An antibody Fv against a DUF3127 domain-containing protein

The surface this Fv covered on the DUF3127 domain-containing protein comprised an early strand, largely hydrophobic but carrying an arginine, a neighbouring loop and strand bearing two glutamates, and a loop farther along the chain. All structures and changes in binding described here were computed, and none was checked by experiment. Numbering is sequential along each chain, not by an antibody scheme.

Target: MEIKGRVVANLGVQKGRSKAGNEWSKATVVVEYGDQYPKKIALDNMKNADSFGALEVGTEGTFHIEVESREFNGRWYTSVNCWKWETTQQAPAQPVQQPVYQQTQAPKDDMGDPLPF

Starting Fv: VH: EVQLQESGPSLVKPSQTLSLTCSVTGDSVTSNLRSWIRKFPGNKLEYMGYISQSGSAYYHPSLKSRISITRDTSKNQYYLQLNSVTTEDTATYYCASGNLYVWGAGTTVTVSS VL: DIVLTQSPATLSVTPGDSVSLSCRASQSINKKLHWYQQKSHESPRLLIKYASQLMSGIPSRFSGSGSGTDFTLSINSVETEDFGMYFCQQAFELPRTFGGGTKLEIK

Here is the predicted structure of the unmutated complex.
């Protein structure tokens, strides 16, 4: 799936440690898309969080996404993972090779920290 | 070296349309985001909006109903139109490149009867 | 919109003094803050991007610090050419917003 839009907010890079002791980094940007009735969607990236989190507000691009939900305490939480992006600005928006594995990893997958929403 | 220069009327009557031109030299108008910013009396700055490399525009929500930002690639210029002006639109208007690294000299516009 | 509050509104100093200018954001903006200088009859000039990154050609007496909601522009040993207006600007979200400014003036 892909979304064409503009970055309207950059929430930055969040860092933490899983209960298994693995360090993780997650960048989140908000993209506005749609012509007549614009919508906003928060996009996450964990594999290249520093590059994704360097996107400047106002950047236009095509964002390749994978949508996934996980259950926690009887509630379902959806995340939108951006695994590749193509932009027209000087920002460090480089073509990123699609991972050998499809991006299916949730931002949190243990009991160490609460799910970030 | 990229340079930006604003031009247009210094006086506009209330209810009329304010029209300004930004002339770009040293770069193509389509190679970056092109922004408009204004500074009110009392030194308050307001980001008005931009036209992107693709020609798509973004507008500050408070101006959305009366602002238009356009460009002419053959003249290497981009434009601000602000409809239905009032005395509260009196300001110095600046054009600027995308991430606001390069600013024009500014042009002062007074809205008065 | 994110509100940026600059303080003090006016700062009167003698050349050679060291000063700090404050900018406070209404919410966390991480390090997405820029500092500009505007002297009389000049365009705004970008001094520092992303809270602490000094722009090329800006004297090393300028420095920036902070993250989250509280940011500081510091000038070690103010020189006569430093007098003027100083603005902060958030780059965290659209619309971009500016602080109300701090006027640095000679005592």
């Amino acid at each position: 799936m892909e979304i064409k839009g503009r970055v309207v907010a950059n929430l930055g890079v969040q860092k933490g440690r899983s209960k298994a002791g693995n360090e993780w980094s997650k960048a989140t940007v908000v993209v506005e898309y749609g012509d007549q009735y614009p919508k906003k969607i928060a996009l996450d990236n964990m594999k290249n969080a520093d590059s994704f989190g360097a996107l400047e507000v106002g950047t236009e691009g095509t964002f390749h996404i994978e949508v996934e939900s996980r259950e926690f305490n009887g509630r379902w939480y959806t995340s939108v993972n951006c695994w590749k992006w193509e932009t027209t600005q000087q920002a460090p928006a480089q073509p990123v090779q699609q991972p050998v594995y499809q991006q299916t990893q949730a931002p949190k997958d243990d009991m160490g920290d609460p799910l970030p929403f | 070296e990229v340079q930006l220069q604003e031009s247009g009327p210094s006086l506009v009557k209330p209810s009329q349309t304010l029209s300004l031109t930004c002339s770009v030299t040293g770069d193509s108008v389509t190679s970056n985001l092109r922004s408009w910013i204004r500074k009110f009396p009392g030194n308050k700055l307001e980001y008005m909006g931009y036209i992107s490399q693709s020609g798509s525009a973004y507008y500050h929500p408070s101006l959305k109903s009366r602002i238009s930002i356009t460009r002419d690639t053959s003249k290497n210029q981009y434009y601000l139109q602000l409809n239905s002006v009032t005395t509260e639109d009196t300001a110095t208007y600046y054009c600027a490149s995308g991430n606001l690294y390069v600013w024009g000299a500014g042009t002062t516009v007074t809205v008065s009867s | 919109d994110i509100v940026l509050t600059q303080s003090p509104a006016t700062l009167s100093v003698t050349p050679g003094d060291s000063v700090s200018l404050s900018c406070r954001a209404s919410q966390s903006i991480n390090k997405k803050l820029h500092w500009y200088q505007q002297k009389s009859h000049e365009s705004p000039r970008l001094l520092i991007k992303y809270a602490s990154q000094l722009m090329s050609g800006i004297p090393s007496r300028f420095s920036g610090s902070g993250s989250g909601t509280d940011f500081t522009l510091s000038i070690n040993s103010v020189e006569t050419e430093d007098f003027g207006m100083y603005f902060c600007q958030q780059a965290f979200e659209l619309p971009r917003t500016f602080g109300g400014g701090t006027k640095l003036e000679i005592k």

Initially, the light chain lay along target Val8 to Leu11, while heavy CDR-H2 met target Arg6, Gly58 and Glu60. Each step was built on the baseline, the best design up to that point.

The first swap was heavy Leu33Met, in CDR-H1, where leucine rested against target Gly58 and Gln89. With it in place, predicted binding was stronger, and it entered the baseline. The pose shifted, and methionine kept only the Gly58 contact, so the contacts do not explain the gain.

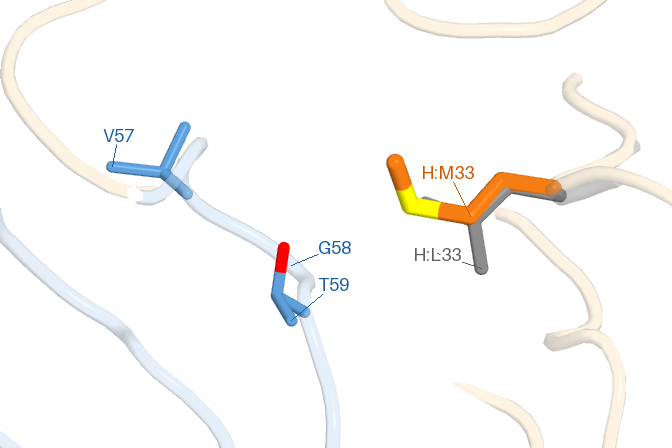
Heavy Leu33Met near target Val57, Gly58 and Thr59, with the old side chain gray, the new one orange and target residues blue. Each close-up shows one of several predicted models, with close polar atoms joined by dashes; the text counts only contacts that most of the models share.

The next step paired heavy Tyr58Lys with light Tyr50Asp. The heavy tyrosine lay against target Arg6; the light one by now had no persistent contact. The pair was predicted to reduce affinity sharply and was dropped. No reliable pose emerged. Lysine beside arginine could be repulsive, but neither swap was tested alone.

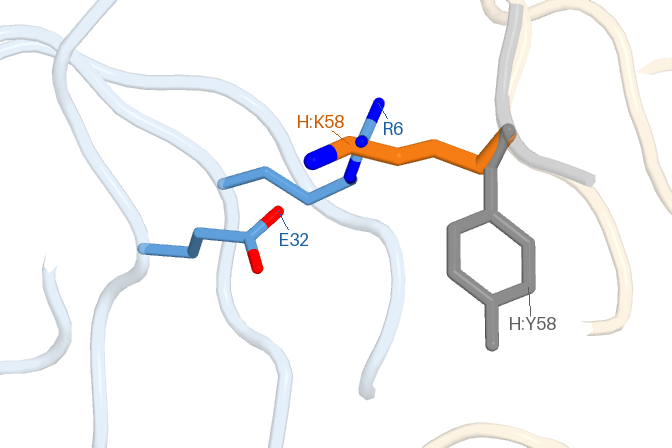
Heavy Tyr58Lys overlaid on the earlier pose, near target Arg6 and Glu32.

Light Lys32Gln, in CDR-L1, replaced a lysine that leaned on target Asn10 and hydrogen-bonded to the Gly53 backbone. The modelled complex was likely much looser, and the baseline stood. The binder could not be placed confidently; perhaps the shorter, neutral side chain gave up an anchor with nothing to compensate.

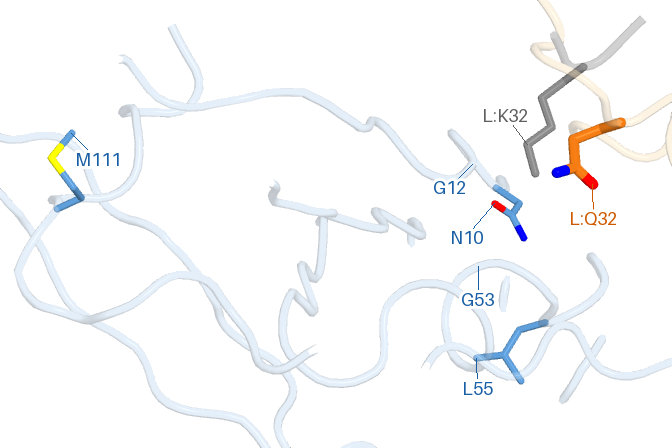
Light Lys32Gln near target Asn10 and Gly53.

Light Leu94Trp, in CDR-L3, changed a residue that touched target Val8 and Val57 and paired backbone to backbone with Val8. This binder was predicted to rank far below the baseline and was set aside. Its pose was uncertain, possibly because the indole was too bulky for this arrangement of the interface.

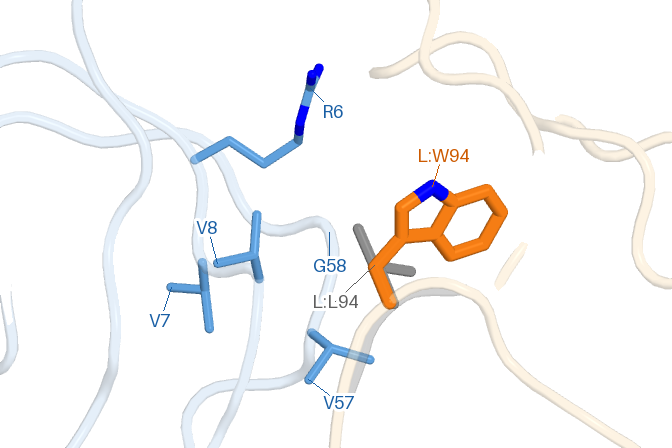
Light Leu94Trp overlaid on the earlier pose, near target Val8 and Val57.

Light Lys32Gln was then combined with light Asn30Tyr. The asparagine hydrogen-bonded to the backbone of target Leu11, and the lysine still met Asn10 and Gly53. With both swaps, computed binding was stronger, and both were kept. Tyr30 lay against Leu11, and Gln32 against Asn10 and Leu11. The pose moved, ending the packing of heavy Ser52 on target Glu60, heavy Tyr58 on Arg6 and light Leu94 on Val8. Since Gln32 alone had fared badly, tyrosine probably made the difference by covering the hydrophobic leucine, though it was never tried without glutamine.

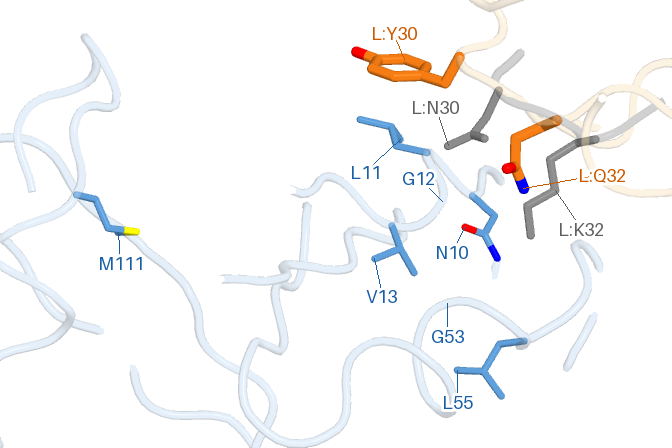
Light Asn30Tyr and Lys32Gln near target Asn10, Leu11 and Gly53.

Light Phe92Leu altered a CDR-L3 residue that covered target Asn10 and Leu11 and made a backbone hydrogen bond with Asn10. The swap was predicted to lower affinity, so phenylalanine stayed. Leucine retained that bond and the Leu11 contact but no longer packed against Asn10, suggesting that the broader ring was needed to span both.

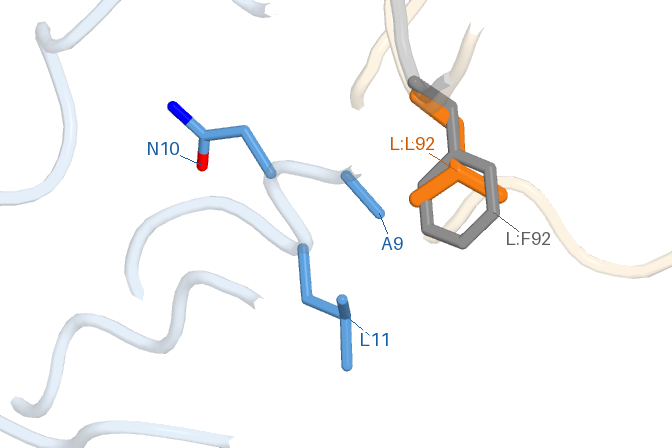
Light Phe92Leu near target Ala9, Asn10 and Leu11.

Light Leu94Trp was tried again, now that the leucine touched only target Val57 besides its backbone bond to Val8. The modelled complex was likely tighter, and tryptophan joined the baseline. It kept the backbone bond but made no packing contact itself. Elsewhere, heavy Ser52 regained its packing on target Glu60, and heavy Tyr58 returned to Arg6 and hydrogen-bonded to Glu60, while heavy Asn99 lost a backbone bond to Glu56. The benefit therefore seemed indirect, and dependent on the pose brought by the CDR-L1 swaps.

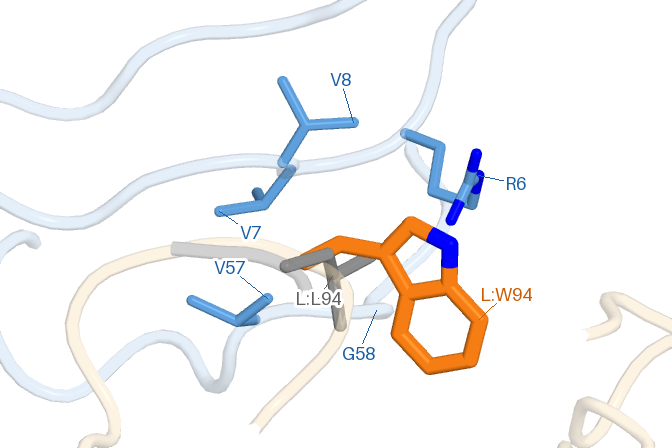
Light Leu94Trp near target Arg6, Val8 and Val57.

Heavy Asn99Ser, in CDR-H3, shortened a side chain resting on target Glu56. The variant was predicted to rank alongside the baseline and was not retained. In a shifted pose, serine bonded to Glu56 through its backbone, apparently an even trade.

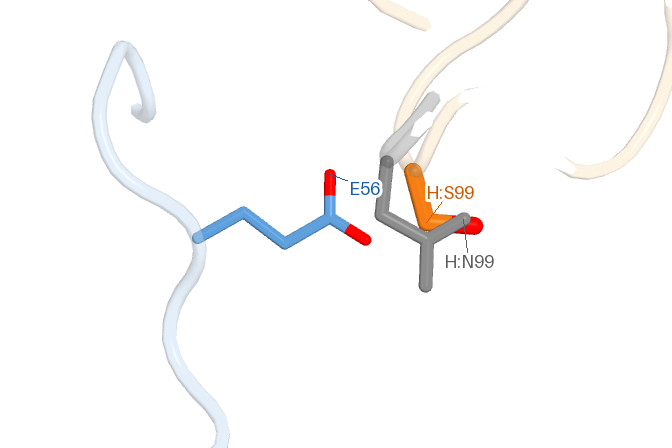
Heavy Asn99Ser beside target Glu56.

Heavy Ser56Gly removed a CDR-H2 side chain that only grazed target Glu60. Predicted binding was about the same, and serine stayed. Glycine made no lasting contact, but there had probably been little to lose.

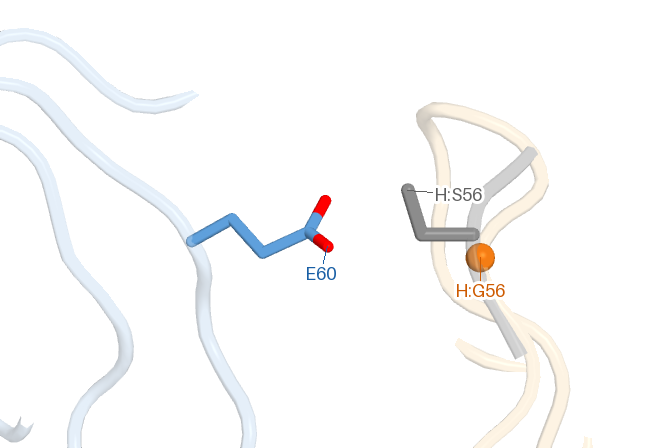
Heavy Ser56Gly beside target Glu60.

Heavy Gln53Glu put a charge on a CDR-H2 residue that hydrogen-bonded to and lay against target Thr88. The change was computed to be neutral for affinity and was not kept. Glutamate merely brushed Thr88 and Gln89, and light Arg96 lost its salt bridge to target Glu56, so either these contacts mattered little or something offset them.

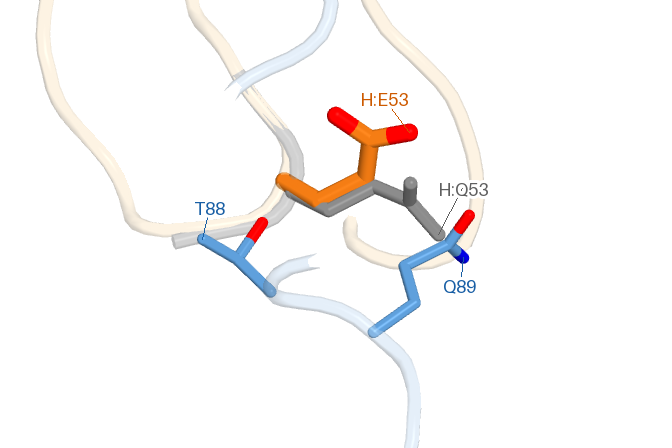
Heavy Gln53Glu near target Thr88 and Gln89.

Heavy Tyr101Lys changed a CDR-H3 residue with no regular target contact. The modelled complex was likely far looser, and the swap was discarded. No dependable pose was found. Contacts offer no explanation, though the tyrosine may support the loop or the pairing of the chains.

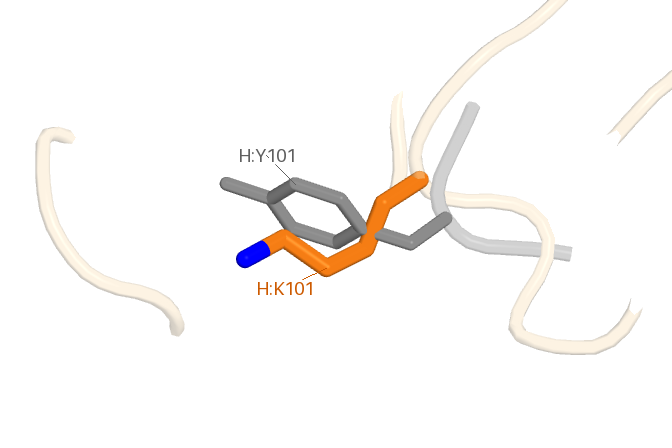
Heavy Tyr101Lys overlaid on the earlier pose, with no target residue close enough to draw.

Heavy Ser52Glu replaced a serine that sat against target Glu60 and hydrogen-bonded to it. This binder was predicted to fall far below the baseline, which was kept. It had no convincing pose, plausibly because a small donor had become a larger carboxylate facing another carboxylate.

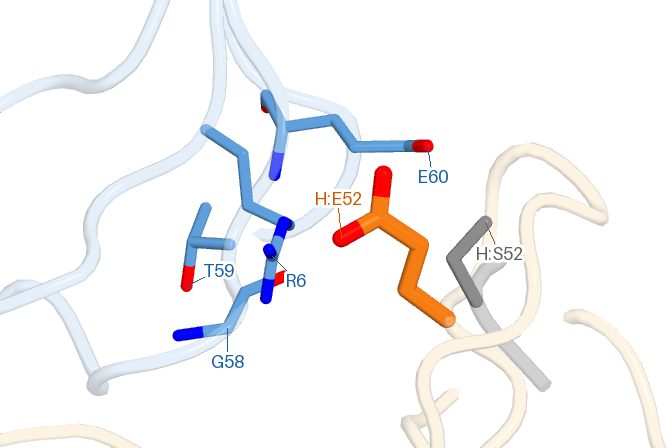
Heavy Ser52Glu overlaid on the earlier pose, near target Arg6 and Glu60.

Heavy Ser56Thr added a methyl group to the serine that skimmed target Glu60. Computed binding was essentially unchanged, and the baseline held. Threonine touched Glu60 just as lightly, consistent with a peripheral position.

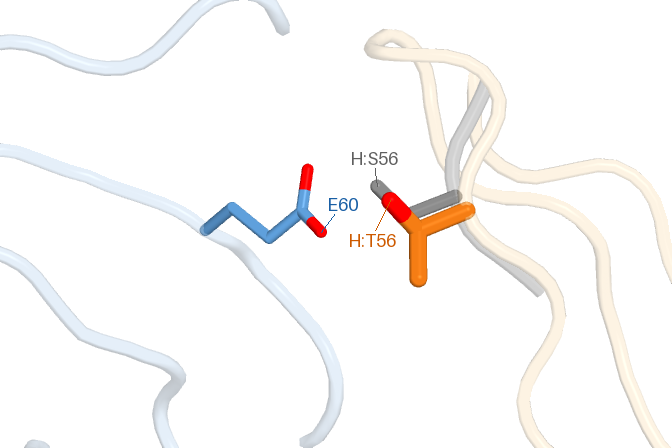
Heavy Ser56Thr beside target Glu60.

Heavy Gln53Glu and heavy Asn99Ser were then made together, at the residues contacting target Thr88 and Glu56 respectively. The pair was predicted to leave affinity about level and was not adopted. Glu53 packed against Thr88 and hydrogen-bonded to both it and Gln89, while Ser99 again bonded to Glu56 through its backbone. The extra polar bonds apparently earned little, perhaps because water competes for such groups.

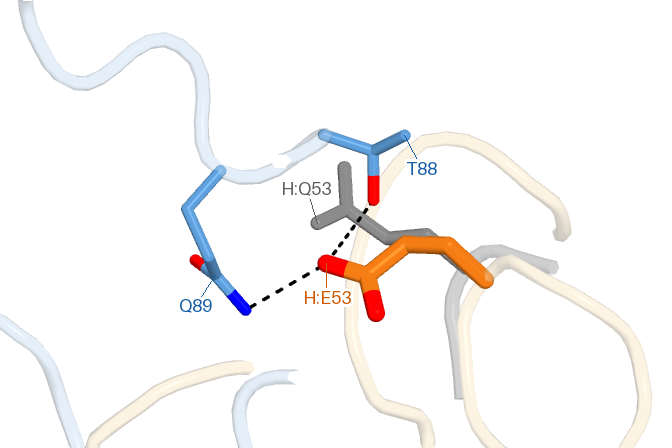
Heavy Gln53Glu, from the double swap, near target Thr88 and Gln89.

Heavy Gln53Thr shortened the same partner of target Thr88. The modelled complex was likely no different in strength, so glutamine remained. The pose shifted, but threonine preserved both the hydrogen bond and the packing, suggesting that various polar side chains serve here.

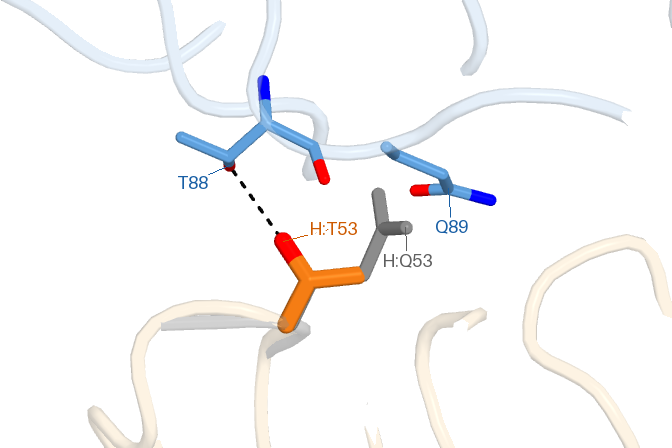
Heavy Gln53Thr near target Thr88 and Gln89.

Heavy Met33Leu reversed the first swap, with methionine now against target Glu56 and Gly58. The revertant was predicted to rank with the baseline, and methionine stayed. Leucine made the same contacts in a shifted pose, so methionine's early advantage seemed not to extend to this background.

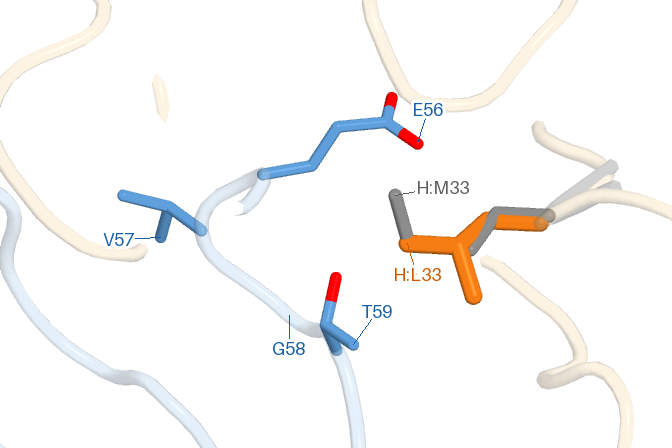
Heavy Met33Leu near target Glu56 and Gly58.

Light Tyr30Trp was paired with light Phe92His. Both original rings lay on target Leu11, and the phenylalanine also covered Asn10 and shared a backbone bond with it. With these swaps, predicted binding was much weaker, and neither was kept. Trp30 touched Leu11 and Gln14. His92 kept the backbone bond and Leu11 contact and added a bond to the Asn10 backbone, but stopped packing there. As the pose moved, light Gln32 lost its bond to the Asn10 backbone and its Leu11 contact, and heavy Tyr50 lost a bond to target Arg6. Disturbed packing around Asn10 and Leu11 is a plausible cause, though the blame cannot be divided between the swaps.

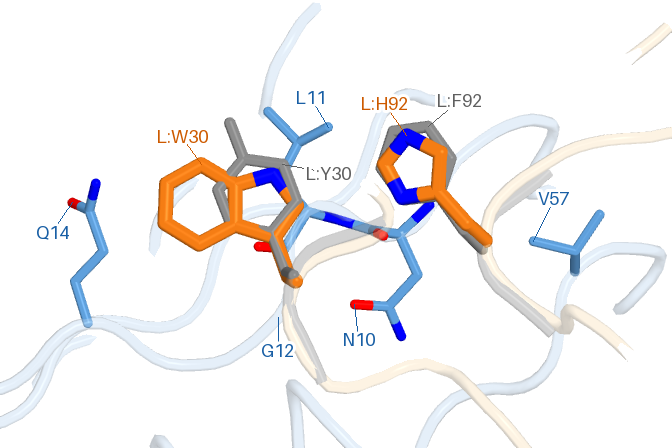
Light Tyr30Trp and Phe92His near target Asn10, Leu11 and Gln14.

The best design overall carried heavy Leu33Met and light Asn30Tyr, Lys32Gln and Leu94Trp. It was predicted to bind far better than the starting Fv, with a confidently modelled interface.

Final Fv: VH: EVQLQESGPSLVKPSQTLSLTCSVTGDSVTSNMRSWIRKFPGNKLEYMGYISQSGSAYYHPSLKSRISITRDTSKNQYYLQLNSVTTEDTATYYCASGNLYVWGAGTTVTVSS VL: DIVLTQSPATLSVTPGDSVSLSCRASQSIYKQLHWYQQKSHESPRLLIKYASQLMSGIPSRFSGSGSGTDFTLSINSVETEDFGMYFCQQAFEWPRTFGGGTKLEIK

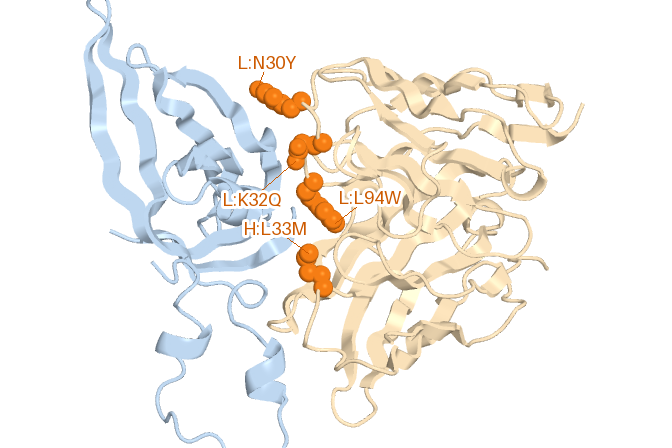
The final complex, with the target pale blue, the binder pale orange and side chains differing from the start as orange spheres.

On this target, the predictions favor covering Asn10 and Leu11 with light Tyr30, Gln32 and Phe92, while light positions 92 and 94 pair with the backbone of target Asn10 and Val8. Gln32 was favored only alongside Tyr30, and Trp94 only once both were present. On the heavy side, they favor small, uncharged hydroxyls at 52 and 54 facing target Glu60, tyrosines at 50 and 58 by Arg6, and methionine or leucine at 33 over Gly58. Light Arg96 supplied a countercharge for target Glu56, although it and heavy Tyr50 and Ser54 were never varied.

Heavy 53, 56 and 99 tolerated the modest swaps tried, without predicted gain. The predictions argue against an acid at heavy 52, leucine at light 92 and lysine at heavy 101, and against two combinations: heavy Lys58 with light Asp50, and light Trp30 with light His92.